Interviewer: The target is a four helix bundle protein from the Bacteroidota/Chlorobiota group.

Target sequence: MDFREARELFEELSRTRQQELLADLIESAVRYARIRANWYLADPEGRREMEELRTRAHNALIDNFNILARNMRKEGEDIGWWQRLGQNRQRIGDFACYIHCILGLKAG

Starting minibinder: MTFKELLKKYKGRKLKSEEEKLEVLDEFADAAFEEVAEKFIKQGYSKEEAEKRAEKAKEIMIKFVKKYIGELGSKGFLSLIKFWYEIIDFI

Designer: All structures and outcomes here are computed by structure prediction, with nothing measured in an assay.

Interviewer: Binder K14 lies in a loop, without steady target contact. Does K14D give better affinity than the starting design has?

Designer: No, predicted affinity is about equal. Aspartate makes no steady contact either, so the charge reversal probably goes unfelt at the interface. The starting design remains the current lead.

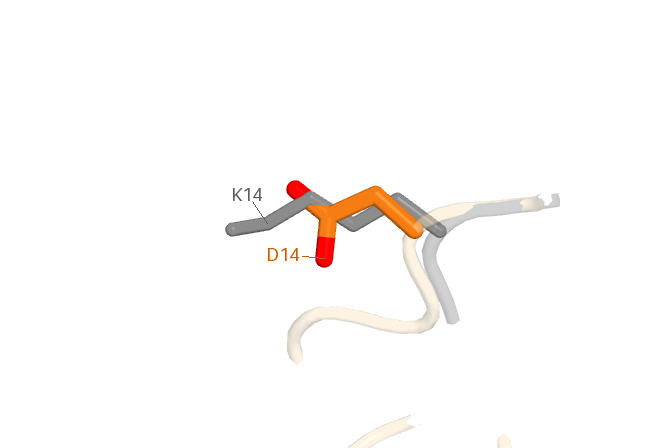
K14D, with no target residue near enough to draw; close-ups show old side chains in gray, new ones in orange and target residues in blue. The close-ups each come from a single predicted structure, whose polar contacts are dashed; only those that persist from model to model count as bonds in the text.

Interviewer: K63, on binder helix 3, rests against target Y98. If we make K63R, do we lose affinity?

Designer: No, predicted affinity is kept. Arginine also rests on Y98, and binder R53 gains a hydrogen bond to the target's G108 backbone. The long, positive side chains seem interchangeable, and K63 stays.

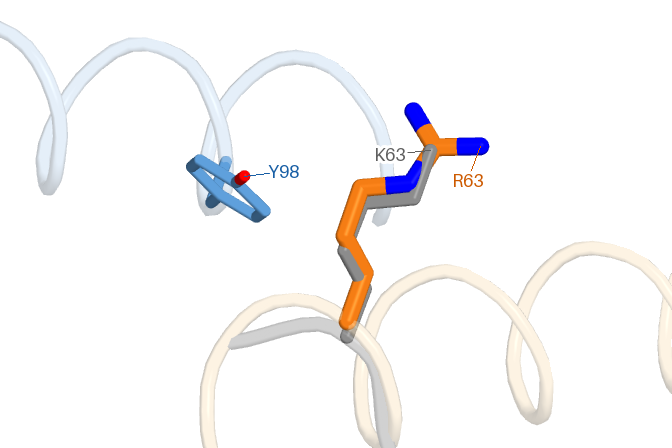
K63R beside target Y98.

Interviewer: F90, on binder helix 4, covers target L22, A23 and I26. What's your best estimate: does F90R strengthen, weaken or preserve binding?

Designer: Preserves it, by this estimate. Arginine gives up A23 but still meets L22 and I26, and hydrogen bonds to target Q19. That bond may offset the lost ring. The lead is unchanged.

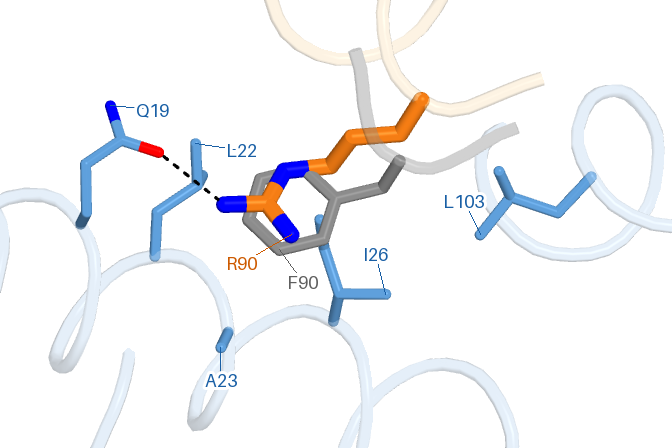
F90R with target Q19, L22, A23, I26 and L103.

Interviewer: E86, also on binder helix 4, leans on target L22. Does E86L improve on the current lead's affinity?

Designer: Yes, the prediction is better affinity. Leucine only grazes target Q18 and L22, while binder I87 shifts from target I99 to L22 and binder F64 reaches target L85. Removing a charge beside a hydrophobic patch may matter more than any direct contact. E86L joins the lead.

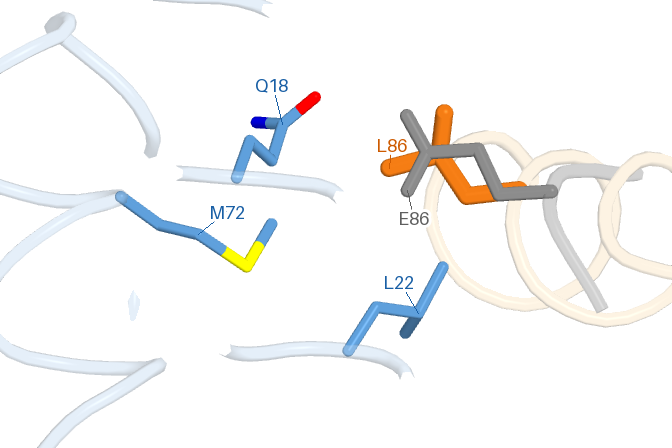
E86L with target Q18, L22 and M72.

Interviewer: On binder helix 3, F64 now contacts target L85, F95 and Y98. Does F64L cost us affinity?

Designer: No, we gain it in the prediction. Leucine keeps only Y98, and binder K67 loses its salt bridge to target D94. However, binder Y68 now reaches target F95, and binder E71 and L72 reach target L85. The smaller side chain may let its neighbors settle closer. The current lead becomes E86L/F64L.

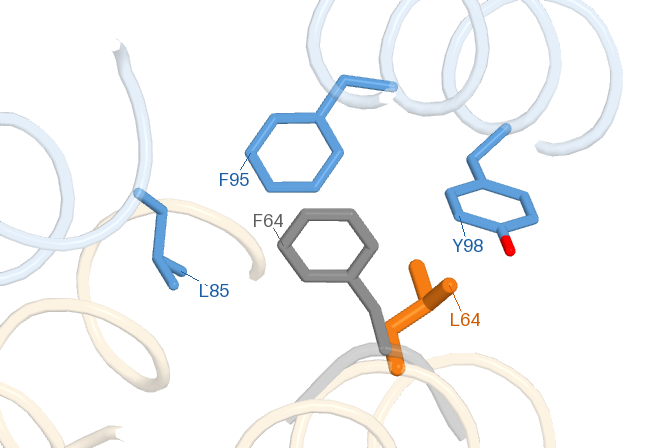
F64L with target L85, F95 and Y98.

Interviewer: K8, on binder helix 1, has no lasting contact with the target. Would you expect K8A to strengthen, weaken or preserve binding?

Designer: I'd expect it to preserve binding. Alanine also stays clear of the target, which probably explains the indifference. It isn't carried forward.

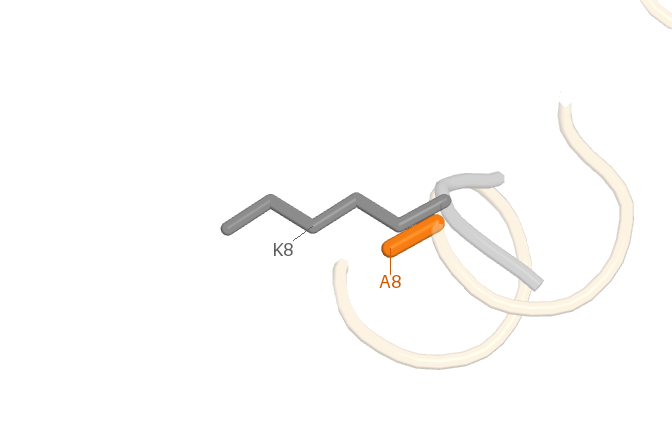
K8A, with no target residue close enough to show.

Interviewer: Binder L64 sits against target Y98. Does L64Y give better affinity than the current lead has?

Designer: No, predicted affinity is poorer. Tyrosine touches both F95 and Y98, but binder Y68 loses target F95 and binder E71 loses target L85. Both contacts appeared when leucine replaced phenylalanine, which suggests a ring here gets in its neighbors' way. L64 stays.

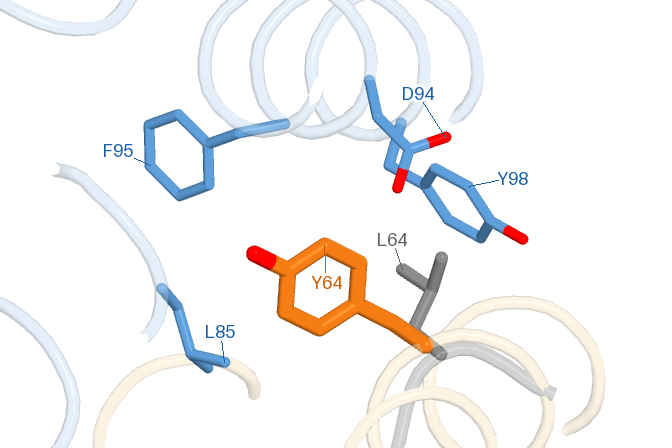
L64Y with target L85, D94, F95 and Y98.

Interviewer: E71, on binder helix 3, forms a salt bridge with target R91, lies against L85 and hydrogen bonds through its backbone to R84. If we make E71T, do we lose affinity?

Designer: Yes, predicted affinity falls sharply. Only the backbone bond survives. Threonine is short and uncharged, so it probably can neither reach L85 nor pair with R91. We keep E71.

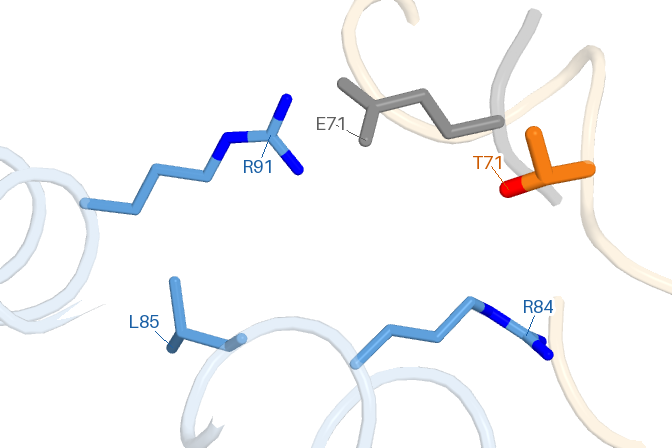
E71T with target R84, L85 and R91.

Interviewer: Starting again from that glutamate and its bridge to target R91, does E71K strengthen, weaken or preserve binding?

Designer: Weakens it greatly, by this estimate. The backbone bond to target R84 persists, but lysine puts a positive charge near R91 and loses L85. Together with threonine, this suggests that length alone is insufficient and the negative charge matters. The lead stands.

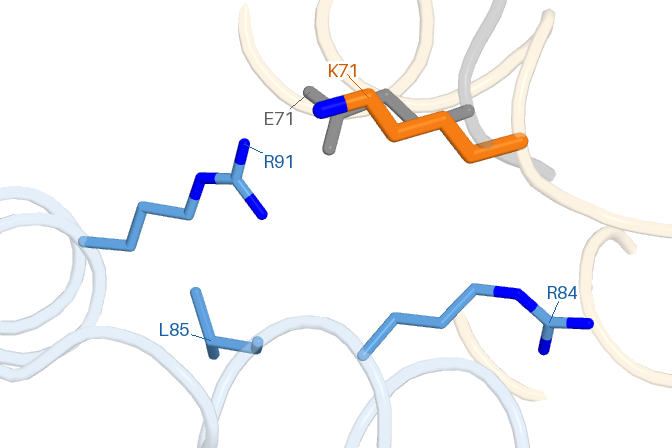
E71K with target R84, L85 and R91.

Interviewer: Back to binder L64 and its contact with target Y98. Does L64K give better affinity?

Designer: No, far poorer affinity is predicted. Lysine lies along target F95 and Y98, but sheltering a charge among those rings is probably costly. Of the residues tried here, compact, nonpolar leucine does best, and it stays.

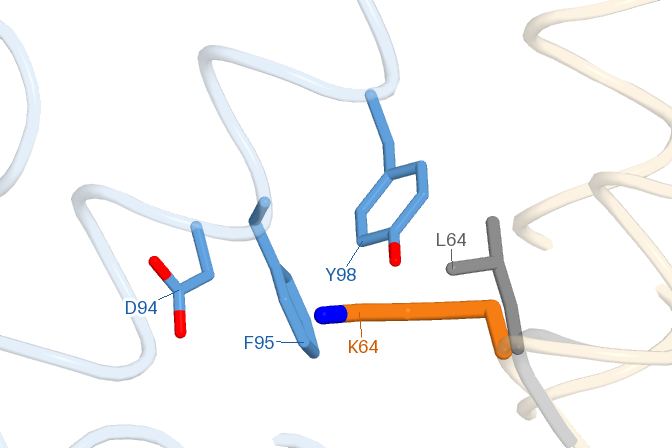
L64K with target D94, F95 and Y98.

Interviewer: In the current lead, binder F90 spans target Q19, L22, A23 and I26. Do we lose affinity with F90L?

Designer: Yes, modelled affinity falls. Leucine holds L22 and I26 but loses Q19 and A23. Arginine, tolerated in the starting design, did reach Q19, so reach may matter more here than hydrophobicity alone. F90 is retained.

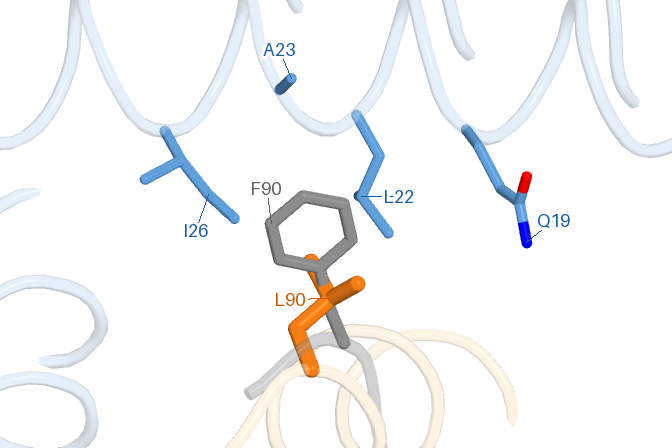
F90L with target Q19, L22, A23 and I26.

Interviewer: Y68, on binder helix 3, nestles against target L85, R91 and F95. What's your estimate for Y68W: stronger, weaker or preserved binding?

Designer: Much weaker, by this estimate. Tryptophan touches the same residues, so its own contacts don't explain the drop. Binder E71 loses target L85 and binder S79 rearranges its hydrogen bonds, hinting that the larger ring disturbs the fit. Y68 stays.

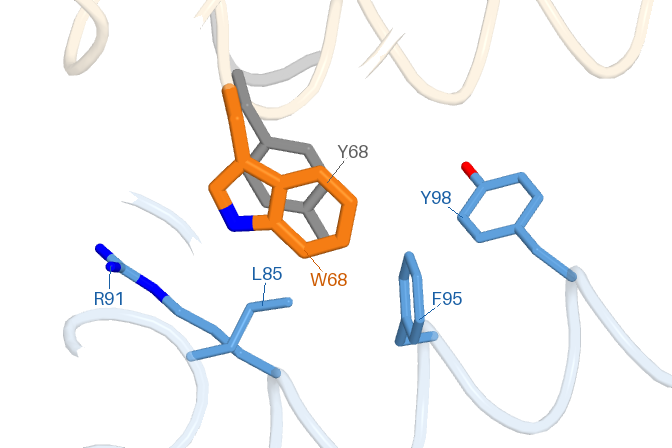
Y68W with target L85, R91, F95 and Y98.

Interviewer: I91, the binder's C-terminal residue, touches target I102, L103 and L105, and its backbone hydrogen bonds to K106. Does I91Q improve affinity over the current lead?

Designer: No, computed affinity is poorer. Glutamine keeps L103 and hydrogen bonds to the I102 backbone, but lets go of L105 and K106. A polar amide likely covers this greasy patch less well, so we keep isoleucine.

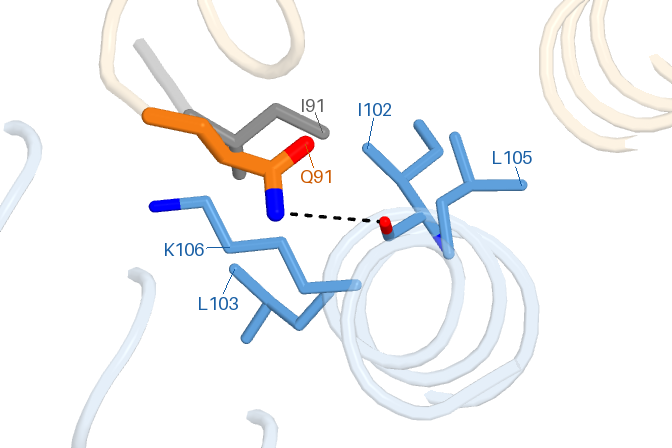
I91Q with target I102, L103, L105 and K106.

Interviewer: W84, on binder helix 4, fits among target F95, Y98, I99 and I102. If we make W84F, do we lose affinity?

Designer: Yes, the predicted loss is large. Phenylalanine retains only I102. It is still aromatic, but apparently too small to fill the space that tryptophan's fused rings occupy. W84 stays.

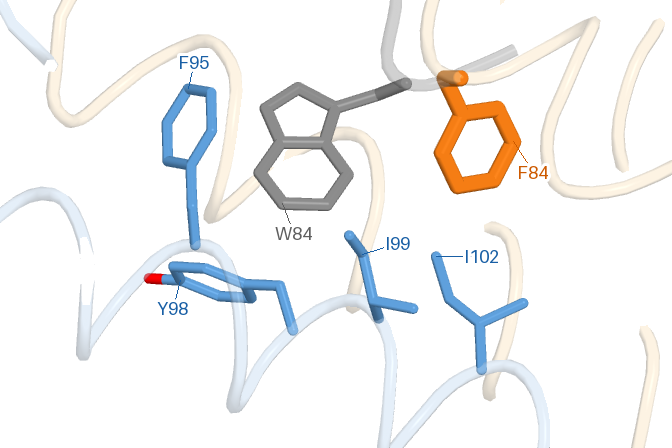
W84F with target F95, Y98, I99 and I102.

Interviewer: S79, on binder helix 4, tucks against target D78 and W81, hydrogen bonding to D78 and the W81 backbone. By your estimate, does S79V strengthen, weaken or preserve binding?

Designer: It weakens predicted binding substantially. Valine loses those hydrogen bonds and merely brushes target M72, E77, D78 and W82. Either the missing hydroxyl or the added branch could be responsible. The lead keeps serine.

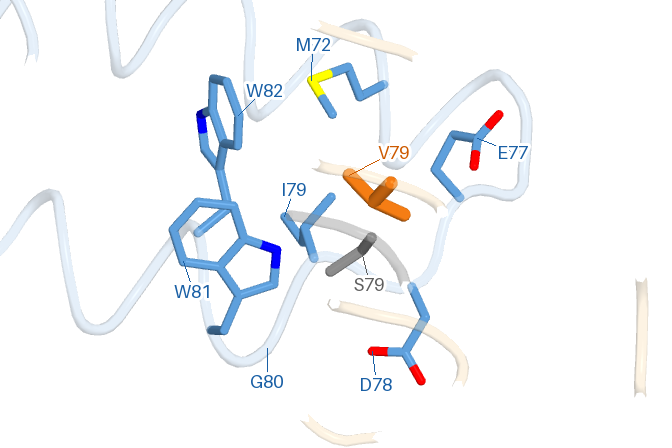
S79V with target M72, E77, D78, W81 and W82.

Interviewer: I87, on binder helix 4, presses against target I99 and I102. Does I87T give better affinity than the current lead has?

Designer: No, predicted affinity is much poorer. Threonine loses I99 and only skims target L22 and I102. It shares isoleucine's branching but is smaller and polar, so it probably leaves a gap and puts a hydroxyl in oily surroundings. I87 remains.

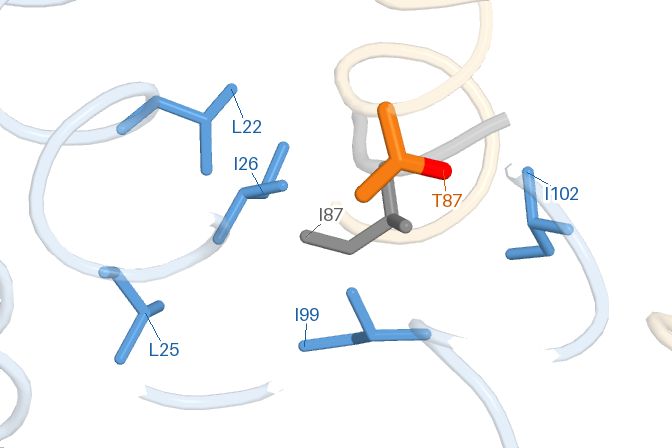
I87T with target L22, L25, I26, I99 and I102.

Interviewer: L72, in the loop after binder helix 3, lies against target R84 and L85. Does L72E cost affinity?

Designer: Yes, it falls steeply in the prediction. Glutamate forms a salt bridge with R84 and meets target W81, but leaves L85. Binder Y68 and E71 lose L85 too. The new charge pair seems a poor trade for that hydrophobic cluster, and L72 stays.

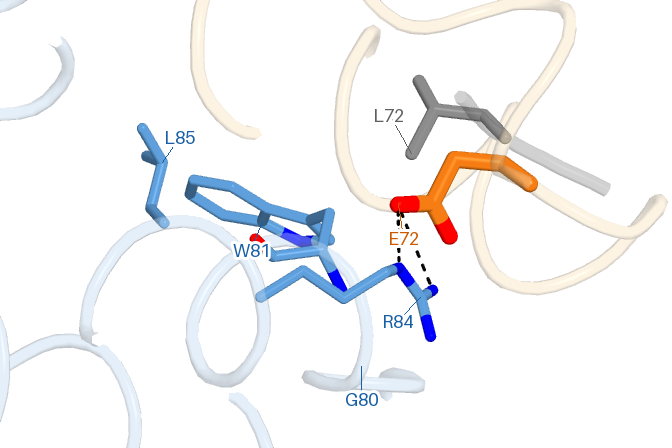
L72E with target G80, W81, R84 and L85.

Interviewer: Return to binder S79, hydrogen bonded to target D78 and the W81 backbone. Would you estimate that S79T strengthens, weakens or preserves binding?

Designer: Weakens it greatly, by this estimate. Threonine has a hydroxyl, yet loses those bonds and makes only glancing contact with target M72, E77 and D78. Since valine fares similarly, the likely problem is a branched side chain in a tight spot. Serine stays.

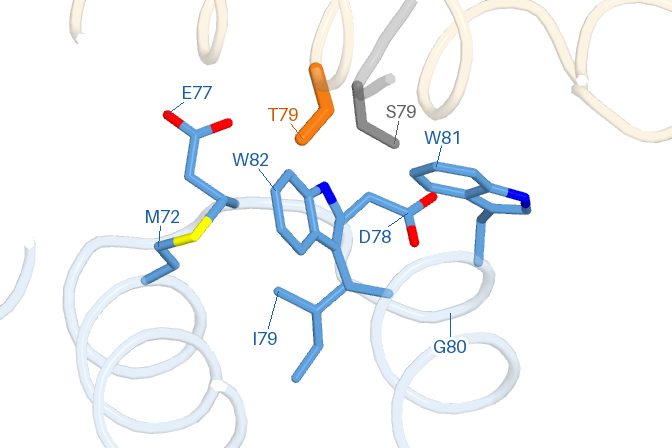
S79T with target M72, E77, D78, W81 and W82.

Interviewer: Which design comes out best overall?

Designer: The E86L/F64L mutant. It has a confidently modelled interface and is predicted to bind far better than the starting design.

Its sequence is: MTFKELLKKYKGRKLKSEEEKLEVLDEFADAAFEEVAEKFIKQGYSKEEAEKRAEKAKEIMIKLVKKYIGELGSKGFLSLIKFWYLIIDFI

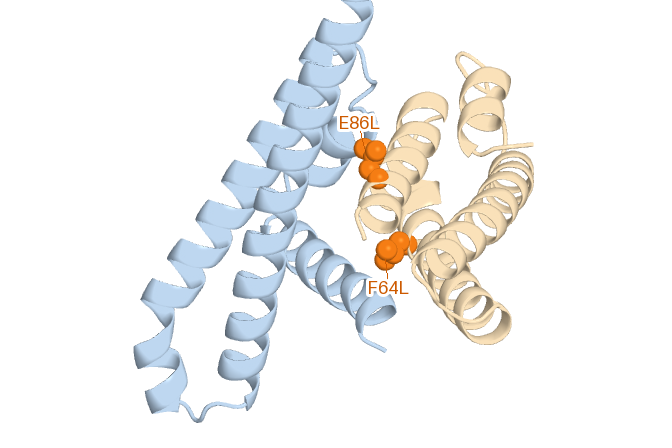
The final complex, with the target pale blue, the binder pale orange and the side chains at binder positions 64 and 86 as orange spheres.

Interviewer: What does this target want from a binder?

Designer: The predictions favor well-fitted hydrophobic side chains from binder helices 3 and 4 and their adjoining loops. Binder W84 and I87 fill the patch around target F95, Y98, I99 and I102, and I91 extends that cover to L103 and L105. Binder Y68 and L72 gather around target L85. Binder position 90 favors a side chain that reaches across target L22 and I26 to Q19.

They also favor specific polar partners: glutamate at binder 71 for target R91, and a small serine at binder 79 for target D78 and W81. Leucine is preferred to a ring or lysine at binder 64, and to glutamate at 86. Binder positions 8, 14 and 63 tolerate the changes tried.

On the binder, the predictions argue against shrinking 84, enlarging 68, branching at 79, removing the negative charge at 71, or putting polar side chains at 72, 87 or 91. An added contact or salt bridge can still come with weaker predicted binding when the surrounding fit suffers.